Antibody mutations against a DUF5348 domain-containing protein

This site on the DUF5348 domain-containing protein of Anaerostipes hadrus poses a mixed chemical problem: hydrophobic side chains on its strands lie among loops carrying both positive and negative charges. The binder facing it is an antibody Fv. Every structure and outcome here is computed, and none is measured.

Target: MRKAEFEQKYLGERVQIELFNGRVLTGFLEKTGDERFKNNPDLYLRKGYYCLIETLESQDNVDFFIFRFSHVQKIKFV

Starting Fv: VH: QVQLQESGPELVKPGASVKISCKASGYTFTDYFMSWVKQSNGKSLEWIGIILDDNGNTNYNQKFKGKATLTVDQASSTAYMQLNSLTSEDSAVYYCVRTIEGYGAMDYWGQGTTLTVSS VL: DIVLTQSPSSIYASLGERVTLTCKASQDIKNNLNWFQQKPGKSPKTLIYRTNILADGVPSRFSGGGSGQDYSLTISSLEFEDIGIYYCLQNLGMRYTFGGGTRLEIK

Computed backbone of the complex, before any changes:
Amino acid sequence: MRKAEFEQKYLGERVQIELFNGRVLTGFLEKTGDERFKNNPDLYLRKGYYCLIETLESQDNVDFFIFRFSHVQKIKFV
Amino acid sequence: QVQLQESGPELVKPGASVKISCKASGYTFTDYFMSWVKQSNGKSLEWIGIILDDNGNTNYNQKFKGKATLTVDQASSTAYMQLNSLTSEDSAVYYCVRTIEGYGAMDYWGQGTTLTVSS
Amino acid sequence: DIVLTQSPSSIYASLGERVTLTCKASQDIKNNLNWFQQKPGKSPKTLIYRTNILADGVPSRFSGGGSGQDYSLTISSLEFEDIGIYYCLQNLGMRYTFGGGTRLEIK
Repeated sequence: MRKAEFEQKYLGERVQIELFNGRVLTGFLEKTGDERFKNNPDLYLRKGYYCLIETLESQDNVDFFIFRFSHVQKIKFV
Repeated sequence: QVQLQESGPELVKPGASVKISCKASGYTFTDYFMSWVKQSNGKSLEWIGIILDDNGNTNYNQKFKGKATLTVDQASSTAYMQLNSLTSEDSAVYYCVRTIEGYGAMDYWGQGTTLTVSS
Repeated sequence: DIVLTQSPSSIYASLGERVTLTCKASQDIKNNLNWFQQKPGKSPKTLIYRTNILADGVPSRFSGGGSGQDYSLTISSLEFEDIGIYYCLQNLGMRYTFGGGTRLEIK
């Protein structure tokens, strides 16, 4: 799957992702460096990655995971 | 086997700068992140910052902004930390620590670099 | 900043004994709790991450648990090689803070 297709299908959706190291992550798929994160330095300044965020409703003490597109082995909606 | 080989011990005067290296082997360098940790008095541990070794993006503990600068050289699979304006409070052991993507966990530690700042 | 409090500061235990170390966070850290061991003169070695995931090569006698603010590391049967200092570490939001450590010794 190409990056553009990945983004079109999954950005903003709640997904389960398996990384190349076998770790399974769950959350809302977003792109790091996106303007929506301008008030969250951890997600805004770390451009060029993707994240899974626990929730989009609160910015304080939110659990998130950061990963590279090329490291995604499997993805499904949840 | 994963190995992080740090540069040797440093003895420096106050006000100087030092650059500590961390050479990685046994894995693909650009597949991971690198954190740096300070250990004072053989006990107290503090996170300094993290660098994403594929693009050089950094995030620092606010306490270490202006003190530490993290860089990487992908060609040599080496991470660097420069410490500026050294004082006796900077005397510590400094570790590089491989940090896994996703969970953000620290999984392999370097052997440590002892820095002594003597007046 | 999230503060981690480890207790007790020292444990003296016999070989074969079950040992439990605790780590309390100042707020809910959502299972972002890790444990590592440091032997004298040695670099740290990660034992557990994300509360209960054993790192590669770590003996099965080590296990982790907890949730919210309260976490534990258990050694089911203490061995001589387990002597050292055990630290907890939290990484919520990829920002890291460390506990003060628990020193484990054989009586």

Numbering runs sequentially along VH, VL and the target. Each trial is compared with the parent sequence, the best design up to that point, and mutations carry forward only where stated.

Problem 1. VH F33 rests against target Y49, while VH E101 contacts target F67 and hydrogen-bonds to H71 and the R68 backbone. What do VH F33H and E101W do together?

Solution. They are predicted to be severely damaging, leaving no reliable binding mode. Replacing a hydrogen-bonding carboxylate with a bulky indole may contribute, but the two effects cannot be separated.

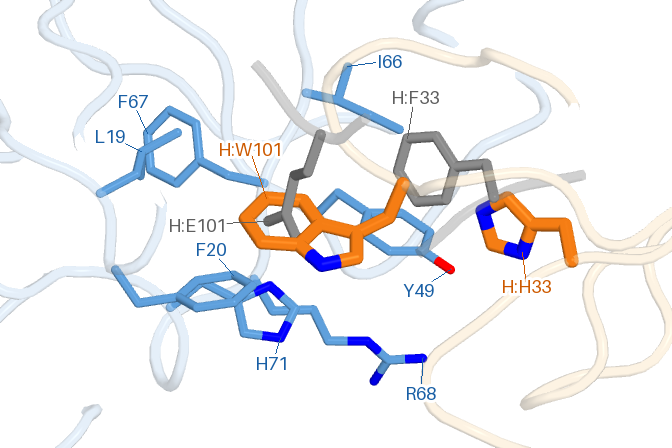
VH F33H and E101W near target Y49, R68 and H71, with old side chains gray, new ones orange and target residues blue. Here and below, any dashes link polar atoms that lie close in one sampled model; the text goes by what most predictions agree on, which may be fewer bonds.

Problem 2. VH L52 touches target Y49, and VH N59 hydrogen-bonds to target D42 and leans on R46. How do VH L52I and N59S fare?

Solution. Predicted binding is essentially unchanged. Isoleucine contacts target R46 and Y49, and serine hydrogen-bonds to D42 and R46, although VH D54 loses its bond to target Y49. Similar chemistry probably suffices at both positions.

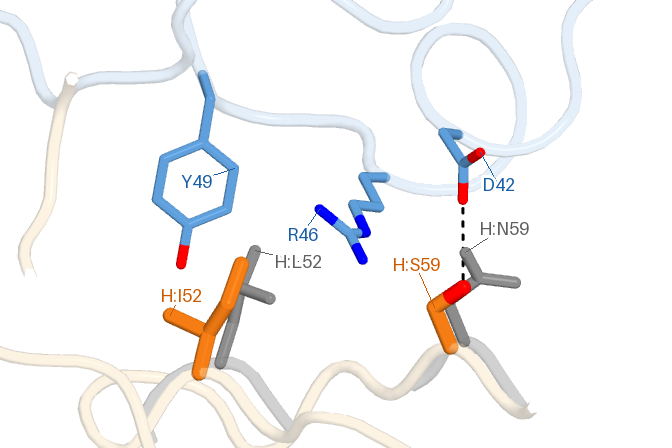
VH L52I and N59S with target D42, R46 and Y49.

Problem 3. VH I50 grazes target R46. VL K30 salt-bridges target E54, contacts D63 and hydrogen-bonds to the N61 backbone. What follows from VH I50Q with VL K30N?

Solution. The modelled interface deteriorates sharply, and the Fv cannot be placed with confidence. Removing a positive charge beside two acids is a plausible cause, though glutamine may share the blame.

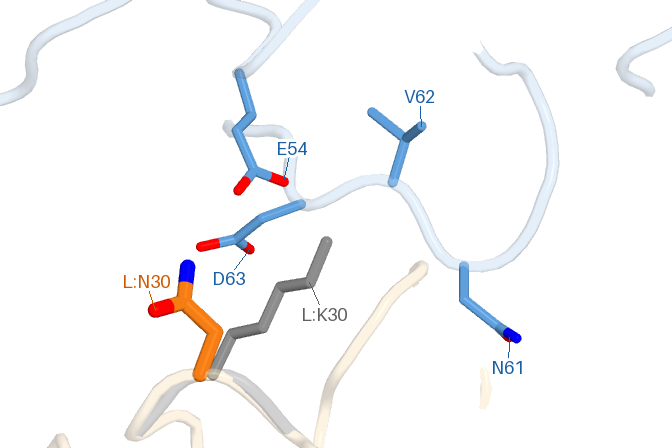
VL K30N overlaid on the parent pose, near target E54, N61 and D63.

Problem 4. Framework residue VL Y49 hydrogen-bonds to target R23. What does VL Y49V do?

Solution. It is computed to be highly unfavorable, with no dependable complex. Short, branched valine may lack the structural support that an aromatic ring provides here.

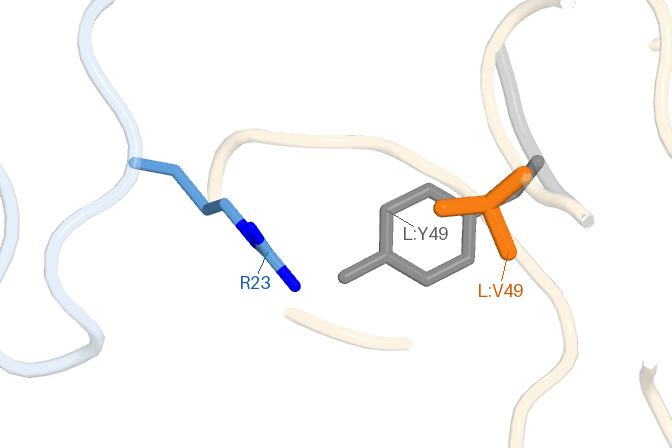
VL Y49V overlaid on the parent pose, beside target R23.

Problem 5. VL G93 only brushes target D42, V62 and F64. How does VL G93M fare?

Solution. Predicted binding is greatly reduced. No convincing arrangement emerges, so there are no contacts to explain why.

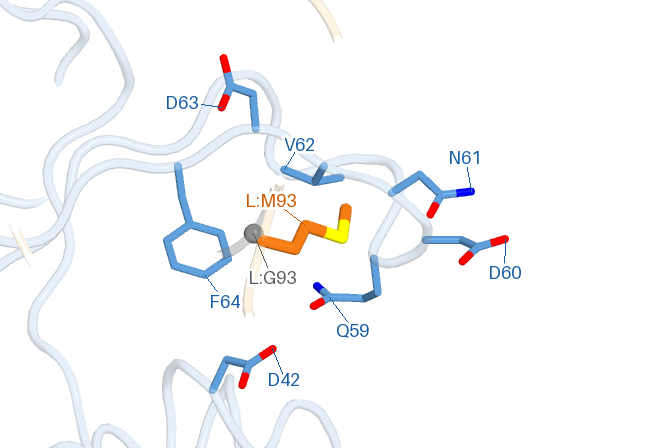
VL G93M overlaid on the parent pose, near target D42, V62 and F64.

Problem 6. VH G56 has no consistent target contact, and VL G93 still brushes target D42, V62 and F64. What if VH G56D accompanies VL G93M?

Solution. The modelled interface improves greatly, and both mutations enter the parent sequence. Methionine lies against target N61, V62 and F64, aspartate grazes R46, and VH D54 loses its contacts with target Y49 and R68. Added packing and charge attraction may help, but the contacts do not explain why methionine fares so differently with this partner.

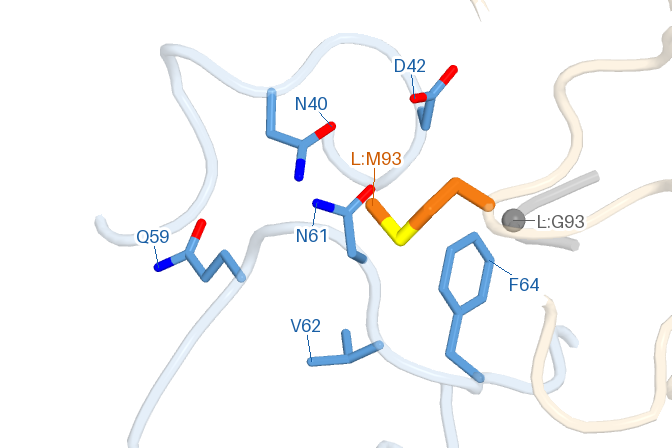
VL G93M with target N61, V62 and F64.

Problem 7. VH G104, in CDR-H3, makes no regular contact with the target. What does VH G104Q do?

Solution. It is predicted to be advantageous and joins the parent sequence. Glutamine hydrogen-bonds to the backbone of target F64 and I66 and packs against I66, while VH E101 gains a salt bridge to target R68. The amide apparently reaches polar strand atoms that glycine cannot.

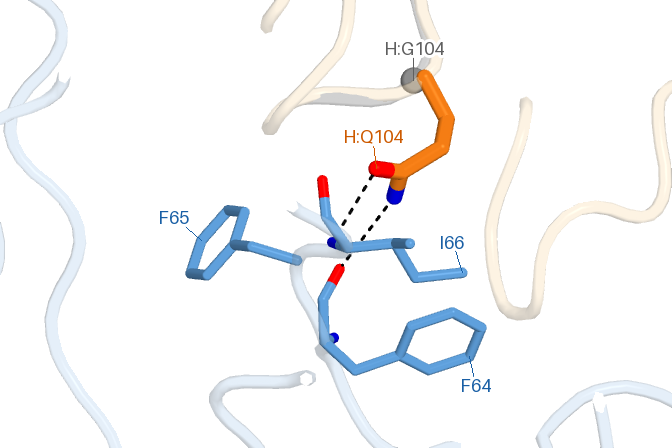
VH G104Q with target F64, F65 and I66.

Problem 8. VH G102 shares a backbone-to-backbone hydrogen bond with target I66. What is the effect of VH G102S?

Solution. The modelled interaction gets much weaker, with no trustworthy placement. Such a close backbone approach probably needs glycine's small size or flexibility.

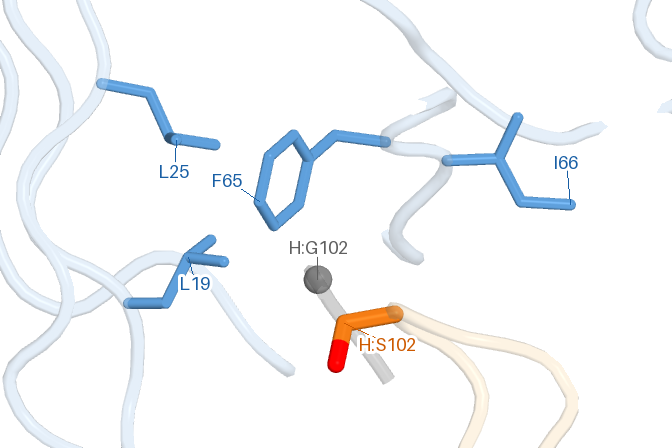
VH G102S near target L25, F65 and I66.

Problem 9. VH D53 now hydrogen-bonds to target Y49 and salt-bridges R68, while VL Y49 no longer has a steady partner. How do VH D53L and VL Y49F fare?

Solution. The pair is predicted to be tolerated. Leucine skims target Y49 and R68, phenylalanine skims R23, and the VH L52 backbone gains a hydrogen bond to target Y49. Both the carboxylate and the hydroxyl seem dispensable.

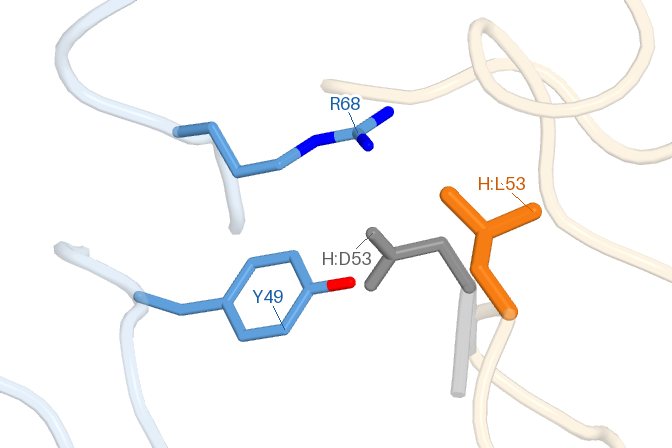
VH D53L with target Y49 and R68.

Problem 10. VH G102 pairs with the target I66 backbone. What does VH G102L do?

Solution. It is computed to be strongly unfavorable, and no credible complex forms. With serine and leucine both failing, the likely constraint is space or backbone shape rather than polarity.

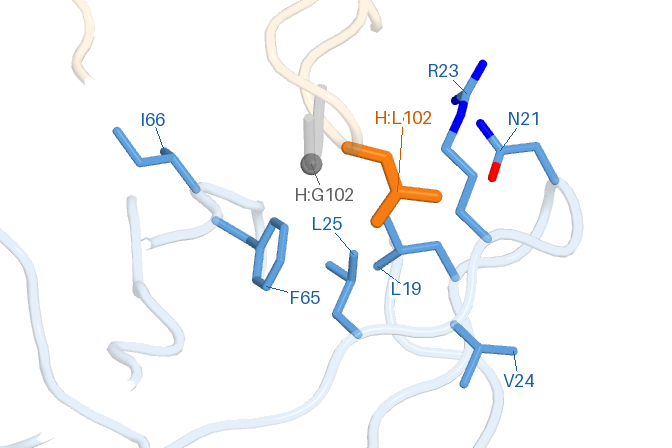
VH G102L overlaid on the parent pose, near target L25, F65 and I66.

Problem 11. The VH T30 backbone hydrogen-bonds to target R68, and VL M93 covers target N61, V62 and F64. What follows from VH T30S with VL M93G?

Solution. Predicted binding is about unchanged. Serine keeps the backbone bond, while glycine only brushes target D42, V62 and F64. New packing of VH L52 against target L45 and VL L92 against target D63 may compensate.

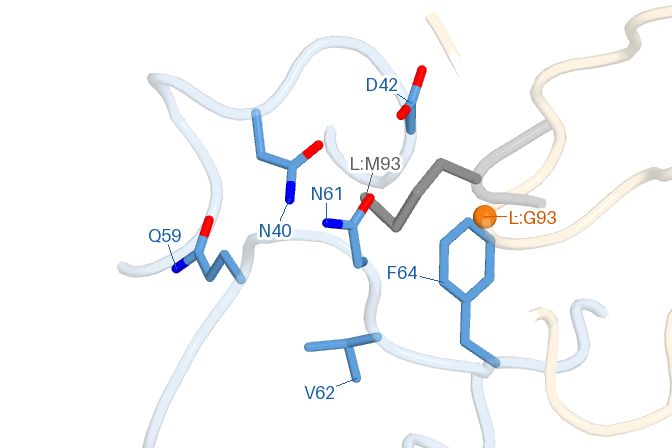
VL M93G with target N61, V62 and F64.

Problem 12. VH D56 has no persistent target contact in the parent sequence. How does VH D56S fare?

Solution. It is computed to be neutral. Serine just reaches target R46, so a negative charge appears unnecessary here.

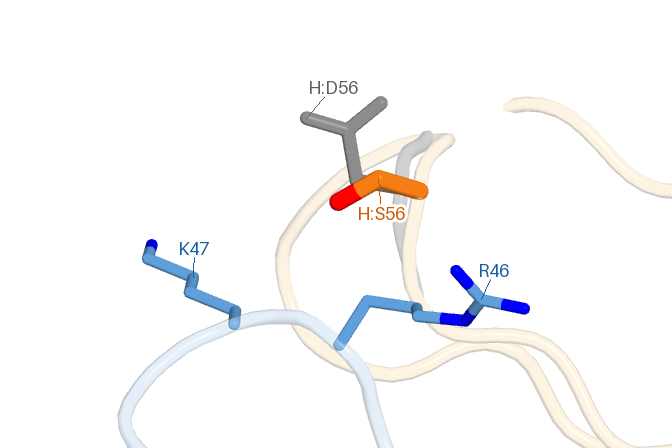
VH D56S near target R46 and K47.

Problem 13. VH F33 and L52 both press against target Y49. What do VH F33L and L52N do?

Solution. The modelled interface deteriorates greatly, and the Fv sits differently. Both new residues contact target K47, and asparagine hydrogen-bonds to the L45 backbone. The original hydrophobic pair probably helps set the orientation through target Y49.

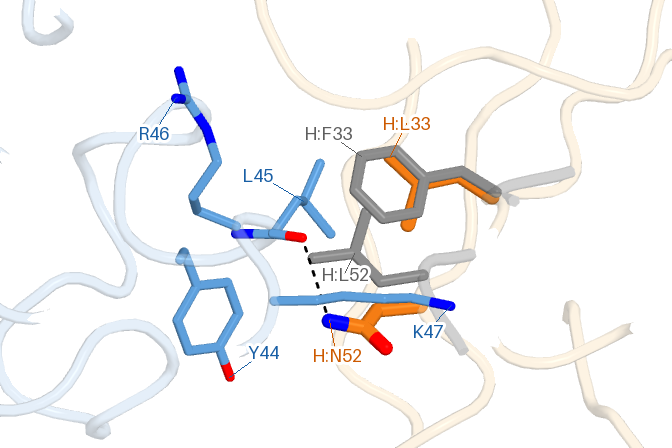
VH F33L and L52N near target L45 and K47, with the parent overlaid on the variant's pose.

Problem 14. VL N32 hydrogen-bonds to target D63. What is the effect of VL N32H?

Solution. The modelled interaction gets weaker. Histidine keeps that bond and adds contact with target F65, but VH Q104 and VL K30 lose packing against target I66 and E54 respectively, and VL Q27 loses its bond to target N61. The larger ring may displace its neighbors.

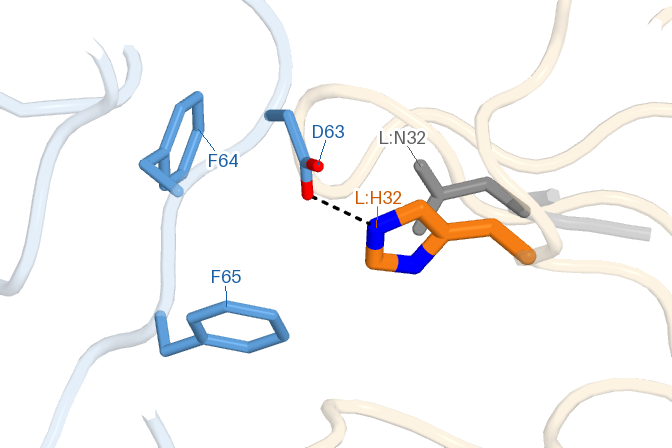
VL N32H with target D63, F64 and F65.

Problem 15. VH N57 hydrogen-bonds to the backbone of target R46 and K47 and touches Y49. What does VH N57S do?

Solution. It is predicted to be tolerated. Serine makes only glancing contact with those residues, suggesting that asparagine's bonds offer little net gain over bonds to water.

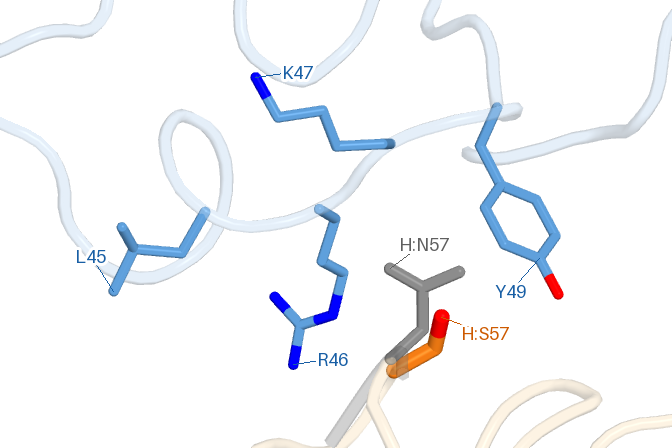
VH N57S with target R46, K47 and Y49.

Problem 16. VH D53 bonds to target Y49 and pairs with the charge of R68. How does VH D53N fare?

Solution. Predicted binding holds steady. Asparagine scarcely contacts either residue, and VH E101 loses its salt bridge to target R68. A new bond from the VH L52 backbone to target Y49 may offset this.

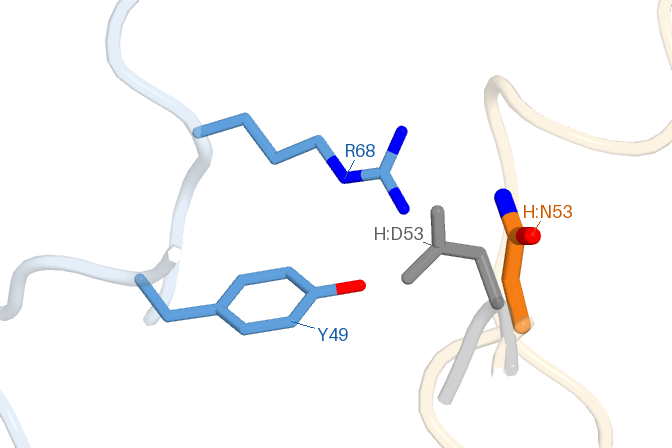
VH D53N with target Y49 and R68.

Problem 17. VH E101 touches target F67, salt-bridges R68, and hydrogen-bonds to H71 and the R68 backbone. What follows from VH E101Y?

Solution. Predicted binding is reduced. Tyrosine packs against target Y49, F67 and H71 but makes none of those polar bonds, and VH F33 shifts from target Y49 to I66. Aromatic packing seems a poor substitute for the carboxylate's network.

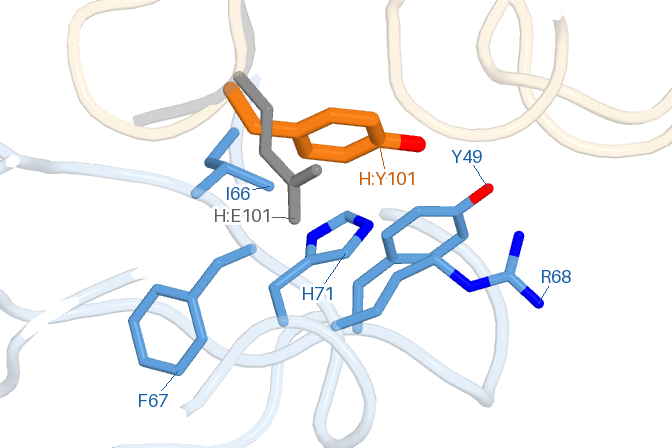
VH E101Y with target Y49, F67, R68 and H71.

Problem 18. VH D53 engages target Y49 and R68, and VL M94 nestles against target F64 and I66. What do VH D53K and VL M94Y do?

Solution. They are predicted to be very damaging, with no well-defined complex. Lysine may repel target R68, or rigid tyrosine may not fit where flexible methionine does; neither is tested alone.

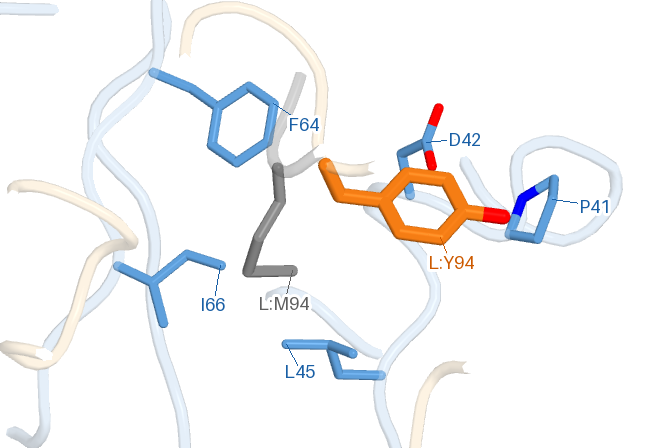
VL M94Y overlaid on the parent pose, near target D42, F64 and I66.

The best design comes from trial 7 and carries VH G56D, VH G104Q and VL G93M. Its predicted binding is much improved over the start, with moderate confidence in the modelled interface.

Final Fv: VH: QVQLQESGPELVKPGASVKISCKASGYTFTDYFMSWVKQSNGKSLEWIGIILDDNDNTNYNQKFKGKATLTVDQASSTAYMQLNSLTSEDSAVYYCVRTIEGYQAMDYWGQGTTLTVSS VL: DIVLTQSPSSIYASLGERVTLTCKASQDIKNNLNWFQQKPGKSPKTLIYRTNILADGVPSRFSGGGSGQDYSLTISSLEFEDIGIYYCLQNLMMRYTFGGGTRLEIK

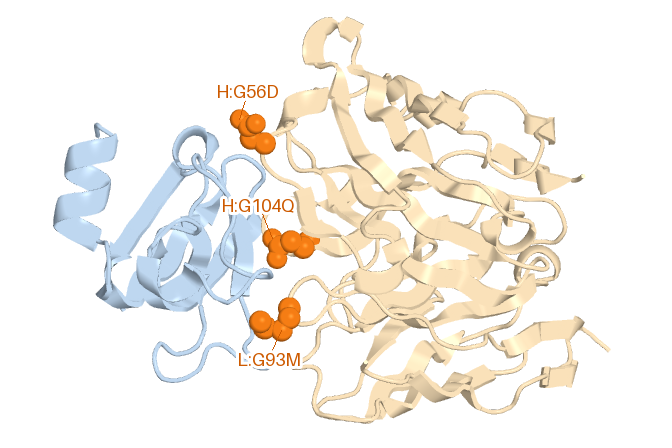
The final complex, with the target pale blue, the binder pale orange and mutated side chains as orange spheres.

The predictions favor a CDR-H3 that hydrogen-bonds along the target backbone from F64 to R68: glutamate at VH 101, glycine at VH 102 and glutamine at VH 104. They also favor compact asparagine at VL 32 and an aromatic ring at VL 49. Paired mutations suggest, less firmly, keeping hydrophobic VH 33 and 52 against target Y49, lysine at VL 30 beside target E54, and methionine at VL 94 against target F64 and I66.

VH 30, 53, 56, 57 and 59 allow some variation, as does VL 93, even though VH 56 and VL 93 together give the large predicted gain. The changes to avoid are a side chain at VH 102, aromatic bulk at VH 101 or VL 32, valine at VL 49, and possibly a positive charge facing target R68.